The target is a DUF1905 domain-containing protein from the Parcubacteria group.

Target sequence: MKSFEVKGKVWRYQGEGAWHFVYVPKDLSQRIKDATRNKKKVGFHFVKVKATIGKTSWNTTLFPTKDGPYLIAIKADVRHKENIAEGDAVKIDCKLL

Starting binder sequence: GRVREMYIQLDEDGIGAYLEVDDEIYEVEARNRREAIRALRRLIRRARREGKRDEARAARRLLRRVRRVRRYSIIPFSYYQ

Modelled complex:
């Protein structure tokens, strides 16, 4: 696995920031974990990707969650360029880095 | 102003900390809080040596949050400078 597609609804984290996330589905998240496993690495499993929505690409990180799905954040300048808001359905093309 | 984005996760496998200042990404992955603090202190020292004052200040904010993170927490945070 070198690349994958994430489809999902944009939601806003209700914490201190205005983070906007999309869930990476649990089955896809497991495949990503399996493809990027480093047996000598202890602890956490961040996954670096180049993400693309529409015409805009940016480097970012998939964040693991307790229940299995990764989170992928859509930063403010990407949302502005692609006219993305909370509640929108988006397609994110990701390339493993 | 500059946007600083931070993320912290603590679980049974360890602690992950993430910092983005503009397009620069800094990540720490450690077995526990003490090791994460040590790694962040090294990041702060390096940023200072390289004259990256905004990055050093953002890393200090991240360090303060890593010290206070609860058992299994996700803490995304953004702020302007």
């Amino acid at each position: 696995m070198k690349s994958f597609e994430v489809k999902g609804k944009v939601w806003r984290y209700q914490g201190e920031g205005a983070w906007h996330f999309v869930y990476v589905p649990k089955d896809l998240s497991q495949r990503i974990k399996d493809a990027t496993r480093n047996k000598k690495k202890v602890g956490f499993h961040f996954v670096k990707v180049k993400a693309t929505i529409g015409k805009t690409s940016w480097n970012t990180t998939l964040f693991p969650t307790k229940d299995g799905p990764y989170l992928i954040a859509i930063k403010a300048d990407v949302r502005h360029k692609e006219n993305i808001a909370e509640g929108d359905a988006v397609k994110i093309d990701c390339k493993l880095l | 102003g500059r946007v600083r984005e931070m993320y912290i996760q603590l679980d049974e496998d360890g602690i992950g900390a993430y910092l983005e200042v503009d397009d620069e990404i800094y990540e720490v992955e450690a077995r526990n809080r003490r090791e994460a603090i040590r790694a962040l202190r090294r990041l702060i020292r390096r940023a200072r040596r390289e004259g990256k004052r905004d990055e050093a200040r953002a890393a200090r904010r991240l360090l303060r949050r890593v010290r206070r993170v609860r058992r299994y927490s996700i803490i995304p945070f953004s702020y302007y400078q």

All structures described here, and all gains and losses in binding, are computational estimates rather than measurements.

Problem: What is the expected affinity change for the binder's Y18→G variant?

Solution: A decrease. In the starting binder, Y18 on strand 2 rests against the target's T61 and F63. With glycine there, the binder can no longer be placed reliably on the target. Removing the ring probably leaves that patch uncovered, and glycine may also loosen the strand. The starting binder remains the parent sequence, the best design so far.

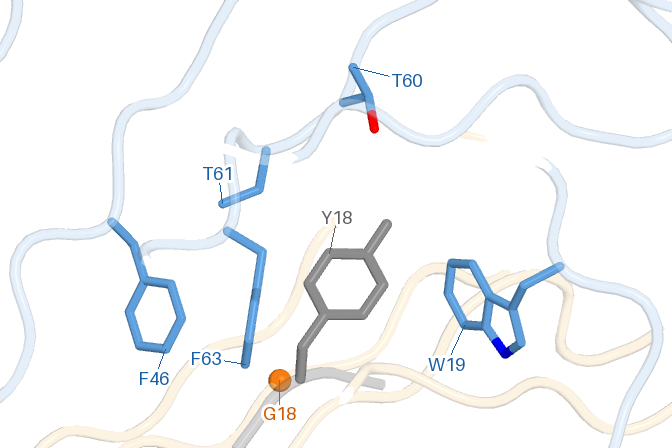
Y18→G near target W19, F46, T61 and F63, with the old side chain gray, the new one orange and target residues blue. In every panel, a dashed line is a polar contact in that particular model; a bond that most other predictions lack is treated as absent in the text.

Problem: Does I74→M strengthen the predicted binding to the target?

Solution: Yes, greatly. On strand 4, the binder's I74 makes a backbone hydrogen bond to target Y13, whereas methionine lies against both Y13 and L71. Its longer, unbranched side chain plausibly reaches nonpolar surface that isoleucine cannot. Elsewhere, binder E5 and Y18 gain contacts with target W19, while binder E29 loses its salt bridge to target K41. This variant becomes the parent sequence.

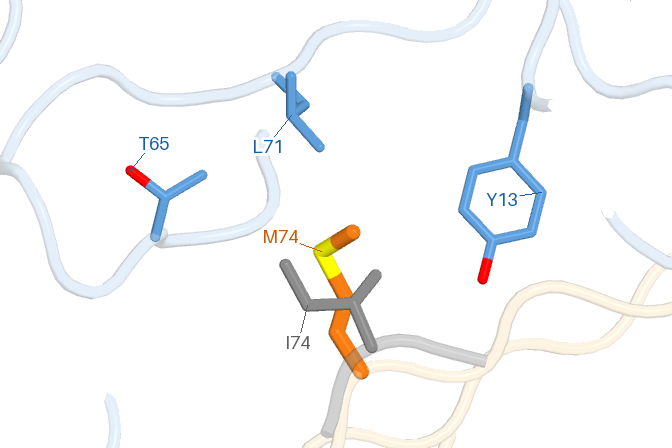
I74→M with target Y13, T65 and L71.

Problem: Is binding predicted to get worse or better with R65→N?

Solution: Worse. R65, on the binder's helix 2, forms a salt bridge with E16 in a target loop. Asparagine is shorter and uncharged and finds no lasting partner, so the missing charge pair is the likely cause. Arginine stays.

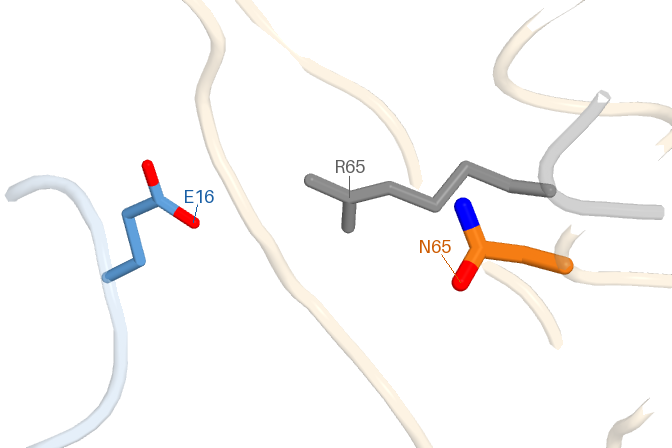
R65→N with target E16.

Problem: Do E5→Y, Y7→L and S78→T leave the binder's affinity intact?

Solution: Predicted affinity actually increases. On strand 4, T78 keeps serine's hydrogen bond to target W19 and adds contact with target G17. On strand 1, Y5 only grazes W19, to which glutamate was hydrogen-bonded, and L7 gives up tyrosine's contacts with target W19, F46 and F63. Binder R2 gains a salt bridge to target D77, while binder Q9 lets go of target F44 and P64. These mixed changes do not clearly explain the gain. All three substitutions are carried forward.

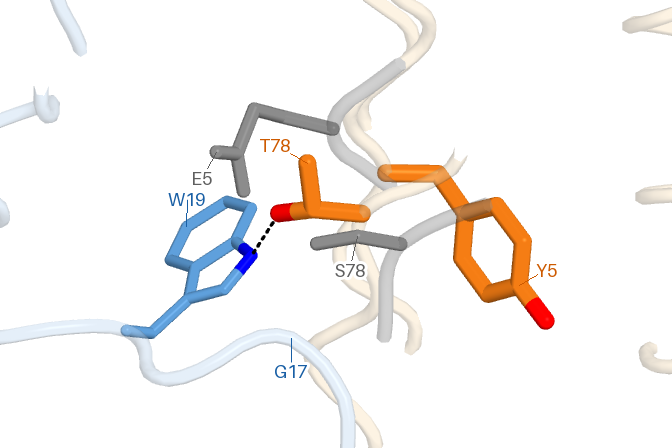
S78→T and E5→Y with target G17 and W19.

Problem: Will the target be bound less tightly after R4→L and E27→S?

Solution: Yes, much less tightly, by prediction. R4 on strand 1 lies against target W19 and K75, which leucine fails to hold. E27 on strand 3 meets target F46 and K48 and hydrogen-bonds to T61, while serine retains only F46. The binder also shifts on the target. Either shortened side chain could be responsible, and neither is kept.

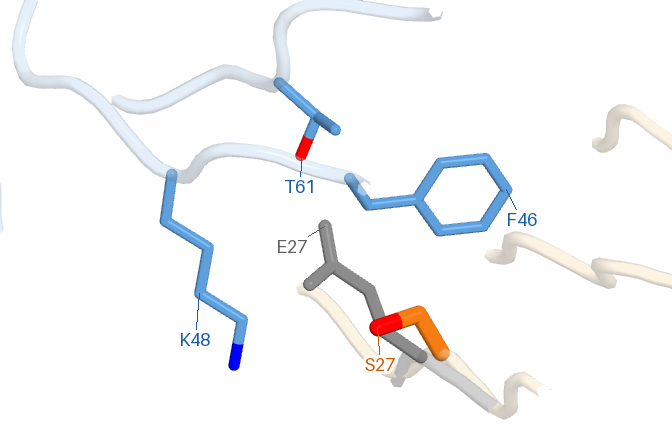
E27→S with target F46, K48 and T61.

Problem: Does the binder bind the target better with E29→Q and A30→H?

Solution: No, it is predicted to bind far worse. On strand 3, E29 lies against target F44 and F46 and hydrogen-bonds to the F46 backbone, while A30 just brushes F44. The variant has no dependable binding arrangement. This target loop may favor a carboxylate, or have little room for histidine, but the trial cannot separate the two. The parent sequence stands.

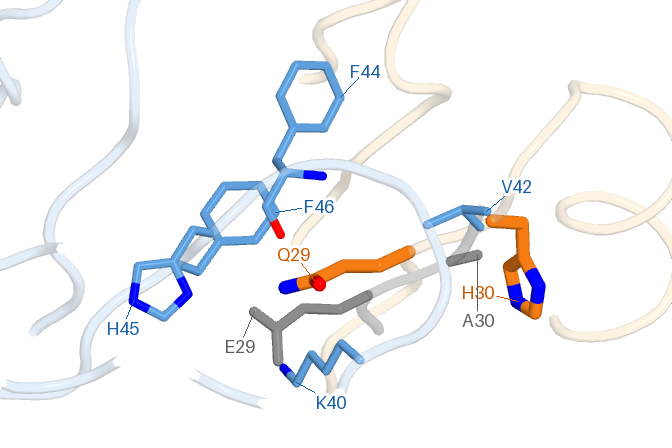
E29→Q and A30→H with target F44, H45 and F46.

Problem: What affinity change is expected from R2→L, E20→D and E29→N?

Solution: A large decrease. In the parent sequence, R2 on strand 1 pairs with target D77, though it also sits near the like-charged K75. E20 on strand 2 pairs with that lysine, and E29 holds target F44 and F46. Removing charges and shortening side chains could disturb all of these, but the variant's placement is too uncertain to tell. It is discarded.

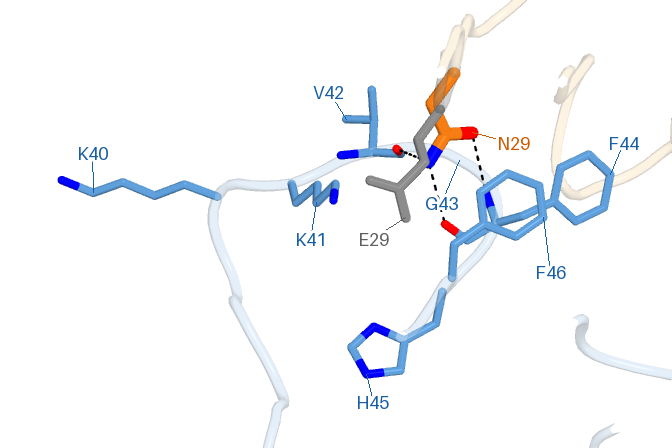
E29→N with the target loop from K40 to F46.

Problem: Do L10→K and P76→A strengthen binding?

Solution: Yes, modelled binding is stronger. On strand 1, K10 gives up leucine's contacts with target F44, P64, T65 and K66. On strand 4, alanine keeps proline's contacts with target Y13 and W19 but loses F21. The benefit may be indirect: binder Y5 now settles against target W19 and K75 and hydrogen-bonds to the backbone of the target's own A76, although binder R2 and R4 lose contacts. Both substitutions join the parent sequence.

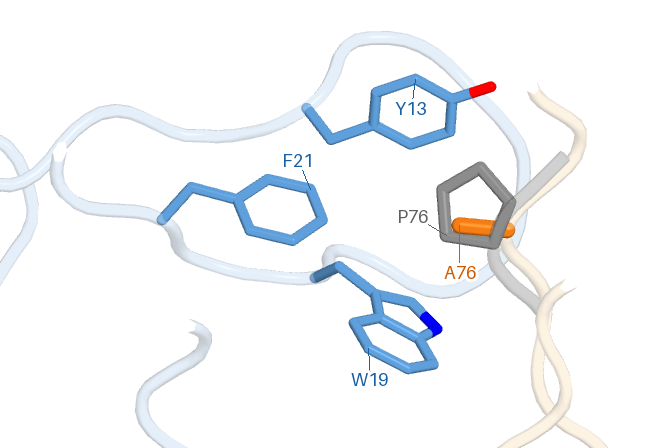
P76→A with target Y13, W19 and F21.

Problem: Does binding get worse or better with E29→D, A30→Y and A76→L?

Solution: Far worse, according to the prediction. Binder E29 reaches the backbone of target F46, A30 skims target G43 and F44, and binder A76 sits against target Y13 and W19. No convincing complex emerges for the variant, which is dropped. Aspartate may fall short of the backbone, or the larger residues may crowd places where alanine fits.

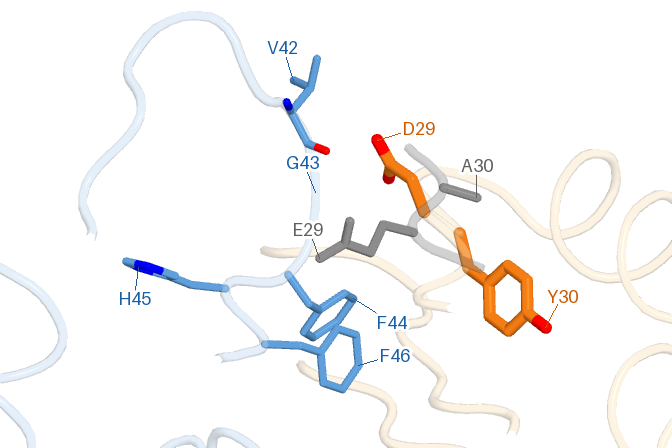
E29→D and A30→Y with target G43, F44 and F46.

Problem: Is affinity left intact by Y18→S and Y72→P?

Solution: No, computed affinity drops sharply. Binder Y18 covers target W19, T61 and F63, and Y72 on strand 4 leans on target K66. Without these rings, the binder's position becomes uncertain. Serine offers little nonpolar surface and proline tends to disrupt strands, so either could contribute. Both tyrosines stay.

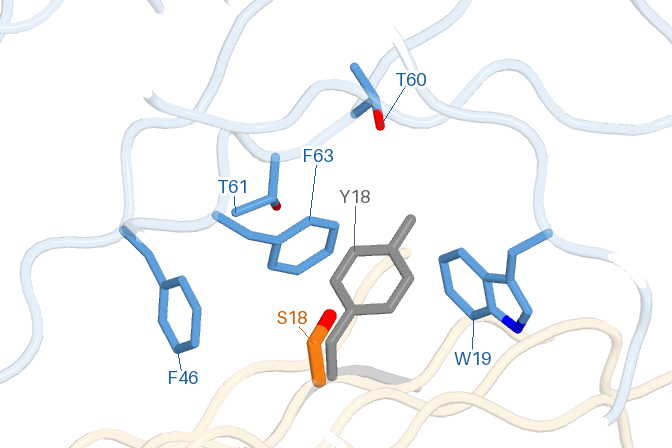
Y18→S with target W19, T61 and F63.

Problem: Will the target be held less tightly after M6→A and E27→L?

Solution: No, the prediction is tighter binding. Position 6 on strand 1 only grazes target W19, before and after. At position 27, leucine gives up glutamate's salt bridge to target K48 and hydrogen bond to T61, but fits against F46, K48 and T61. Nonpolar contact may suit this patch better, although the substitutions are not tested separately. Binder A30 also gains a hydrogen bond between its backbone and that of target F44. Both substitutions are kept.

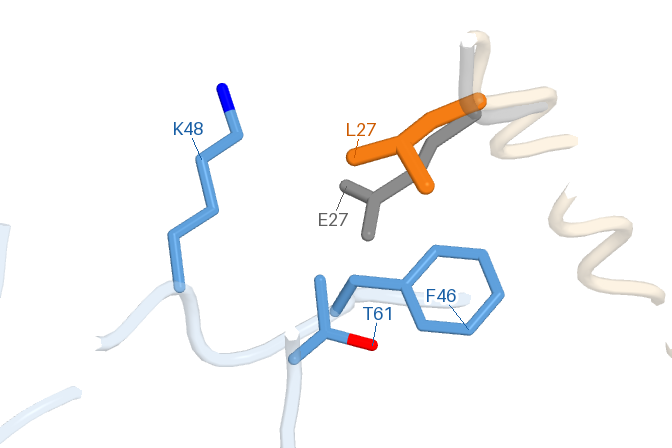
E27→L with target F46, K48 and T61.

Problem: Is the target bound better with D11→A, E55→D and A76→P?

Solution: No, predicted binding is far worse. On strand 1, D11 rests on target F44, which alanine scarcely reaches. Position 55 on helix 2 has no stable target contact either way, and proline meets target Y13 and W19 as alanine does. Binder E29 loses target K41 and F44, and binder A30 loses its backbone bond, suggesting a looser hold on that loop. The parent sequence is unchanged.

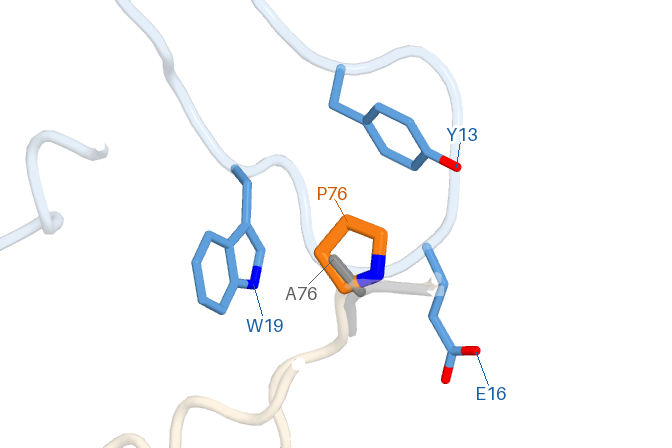
A76→P with target Y13, E16 and W19.

Problem: What is the expected affinity change with I15→F, Y18→S and A76→P?

Solution: A large decrease. Position 15 on strand 2 stays at the fringe of target F44. Binder S18 hydrogen-bonds to target T61 and touches F63 but lacks tyrosine's reach to W19 and F46, and P76 keeps only a faint contact with target Y13. The binder shifts, and its Y5 loses its contacts. Poorer coverage of target W19 is a plausible cause. None of the substitutions is retained.

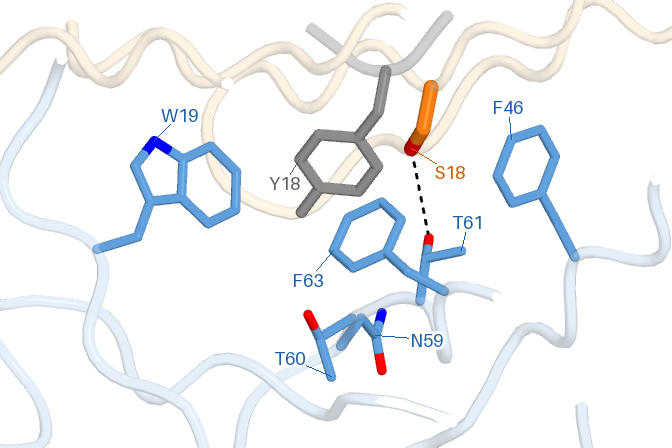
Y18→S with target W19, F46, T61 and F63.

Problem: Does A76→P alone strengthen binding?

Solution: No, modelled binding gets weaker. Both residues touch target Y13 and W19, but with proline, binder Y18 loses contact with W19, even as binder D13 gains a backbone hydrogen bond to target F44. Proline's rigid ring and missing amide hydrogen may alter how strand 4 sits. Alanine stays, and this reversal suggests that it contributed to the earlier gain alongside L10→K.

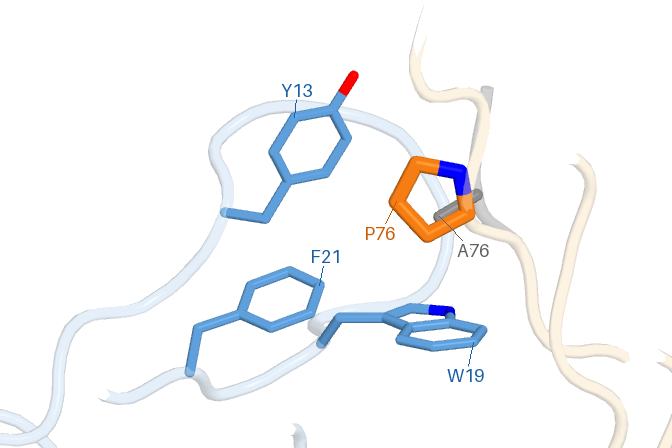
A76→P with target Y13, W19 and F21.

Problem: Is binding likely to be worse or better with L7→Y, Q9→M and R31→Y?

Solution: Much worse, as computed. Binder L7 by now contacts target W19 and F63; tyrosine adds F46 and a hydrogen bond to T61. However, M9 on the same strand loses glutamine's contact with target F63 and its bond to the P64 backbone, and loop residue Y31 keeps target V42 but loses G43. Binder Y18 also comes away from W19 and F63, perhaps crowded by the new ring at position 7. The variant is set aside.

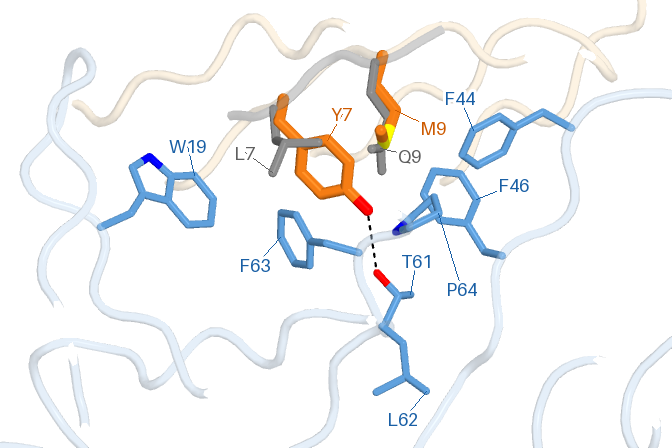
L7→Y and Q9→M with target W19, F44, F46, T61, F63 and P64.

Problem: Do Y18→S and A76→P leave affinity intact?

Solution: No, predicted affinity falls steeply. Binder P76 still meets target Y13 and W19, but S18 loses W19 and only skims target F46, T61 and F63. Since A76→P alone costs less, the further loss points to the missing tyrosine ring, which probably ties this largely aromatic patch together. The parent sequence stands.

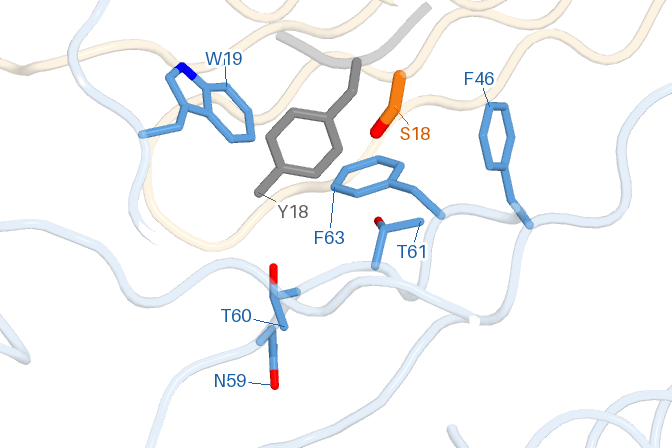
Y18→S with target W19, F46, T61 and F63.

Problem: Will the target be bound less tightly after L7→T?

Solution: Yes, far less tightly in the model. Binder L7 nestles against target W19 and F63, and with threonine no reliable complex is found. A shorter, more polar side chain is presumably a poor match for those rings. Leucine stays.

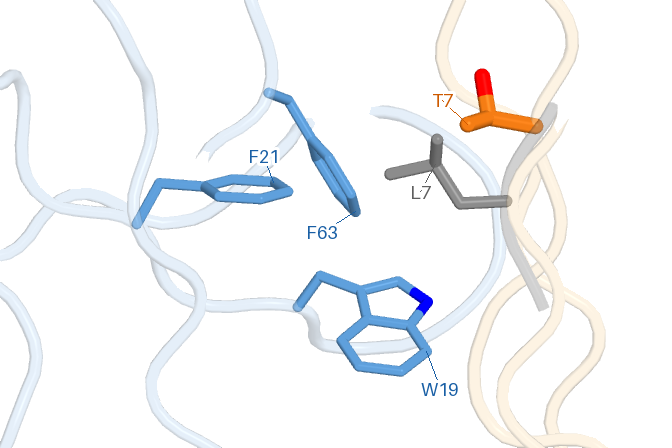
L7→T with target W19, F21 and F63.

Problem: Does the binder bind better with D23→Y and I25→K?

Solution: No, it is expected to bind far worse. D23, in a binder loop, forms a salt bridge with target K75 despite lying near the acidic D77, and I25 on strand 3 rests on target N59. The variant cannot be positioned with confidence. Losing an acid and adding a base near K75 may be unfavorable, though neither effect is isolated. Both substitutions are dropped.

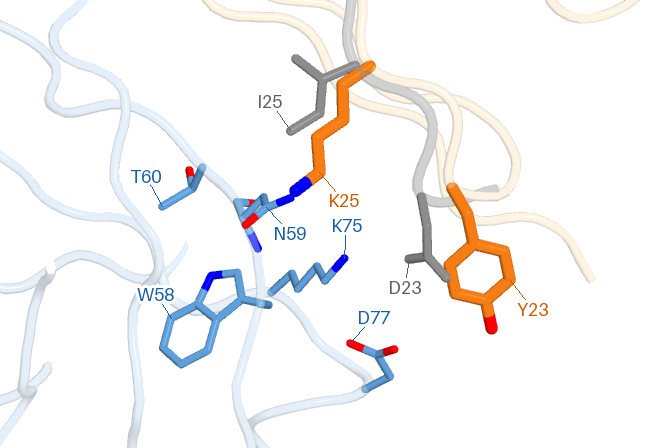
I25→K and D23→Y, laid onto the parent sequence's pose, with target N59, K75 and D77.

Problem: What affinity change is expected for the V3→L and E24→D variant?

Solution: A decrease. Neither V3 on strand 1 nor E24 on strand 3 has a lasting target contact, and of their replacements only leucine brushes the target, at its A76. Binder T78 loses contact with target G17, but the contacts at the substituted sites do not explain the result. The parent sequence is retained.

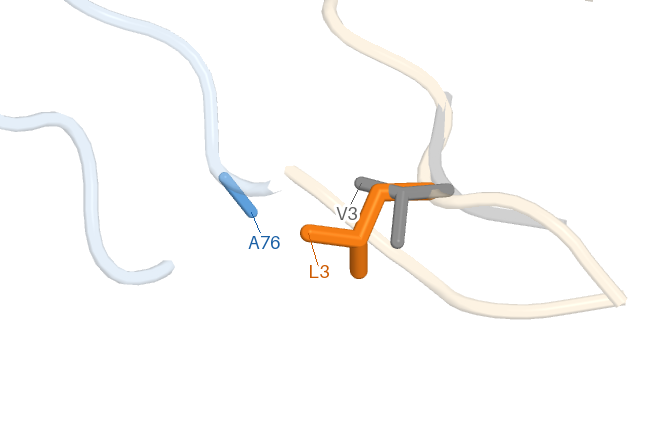
V3→L with target A76.

The best design overall emerges from the trial of M6→A and E27→L, and also carries E5→Y, Y7→L, L10→K, I74→M, P76→A and S78→T. It is predicted to bind far better than the starting binder, with a confidently modelled interface.

Final binder sequence: GRVRYALIQKDEDGIGAYLEVDDEIYLVEARNRREAIRALRRLIRRARREGKRDEARAARRLLRRVRRVRRYSMIAFTYYQ

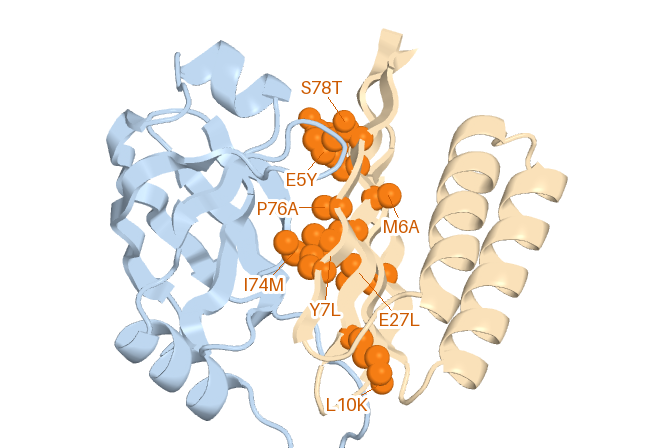
The final complex, with the target pale blue, the binder pale orange and side chains that differ from the start as orange spheres.

The predictions favor a binder that covers the target's W19, F46 and F63 with well-fitted nonpolar side chains: tyrosine at 18 and leucine at 7, supported by tyrosine at 5 and leucine at 27. Beside target Y13, they favor a long, flexible methionine at 74 and a small alanine at 76, with binder F77 and T78 extending the contact to target E16, G17 and W19.

Polar contacts surround this center. Binder R65 pairs with target E16, binder E20 and D23 with target K75, and binder E29 with target K41, while binder Q9 and E29 hydrogen-bond to the target backbone. Of these, only R65 is tested alone.

The predictions disfavor small residues at 18, threonine at 7, proline at 76 and a short, neutral residue at 65. With less certainty, because the substitutions come in groups, they also argue against replacing E29 or putting a bulky residue at 30, where the binder meets the target's F44 loop.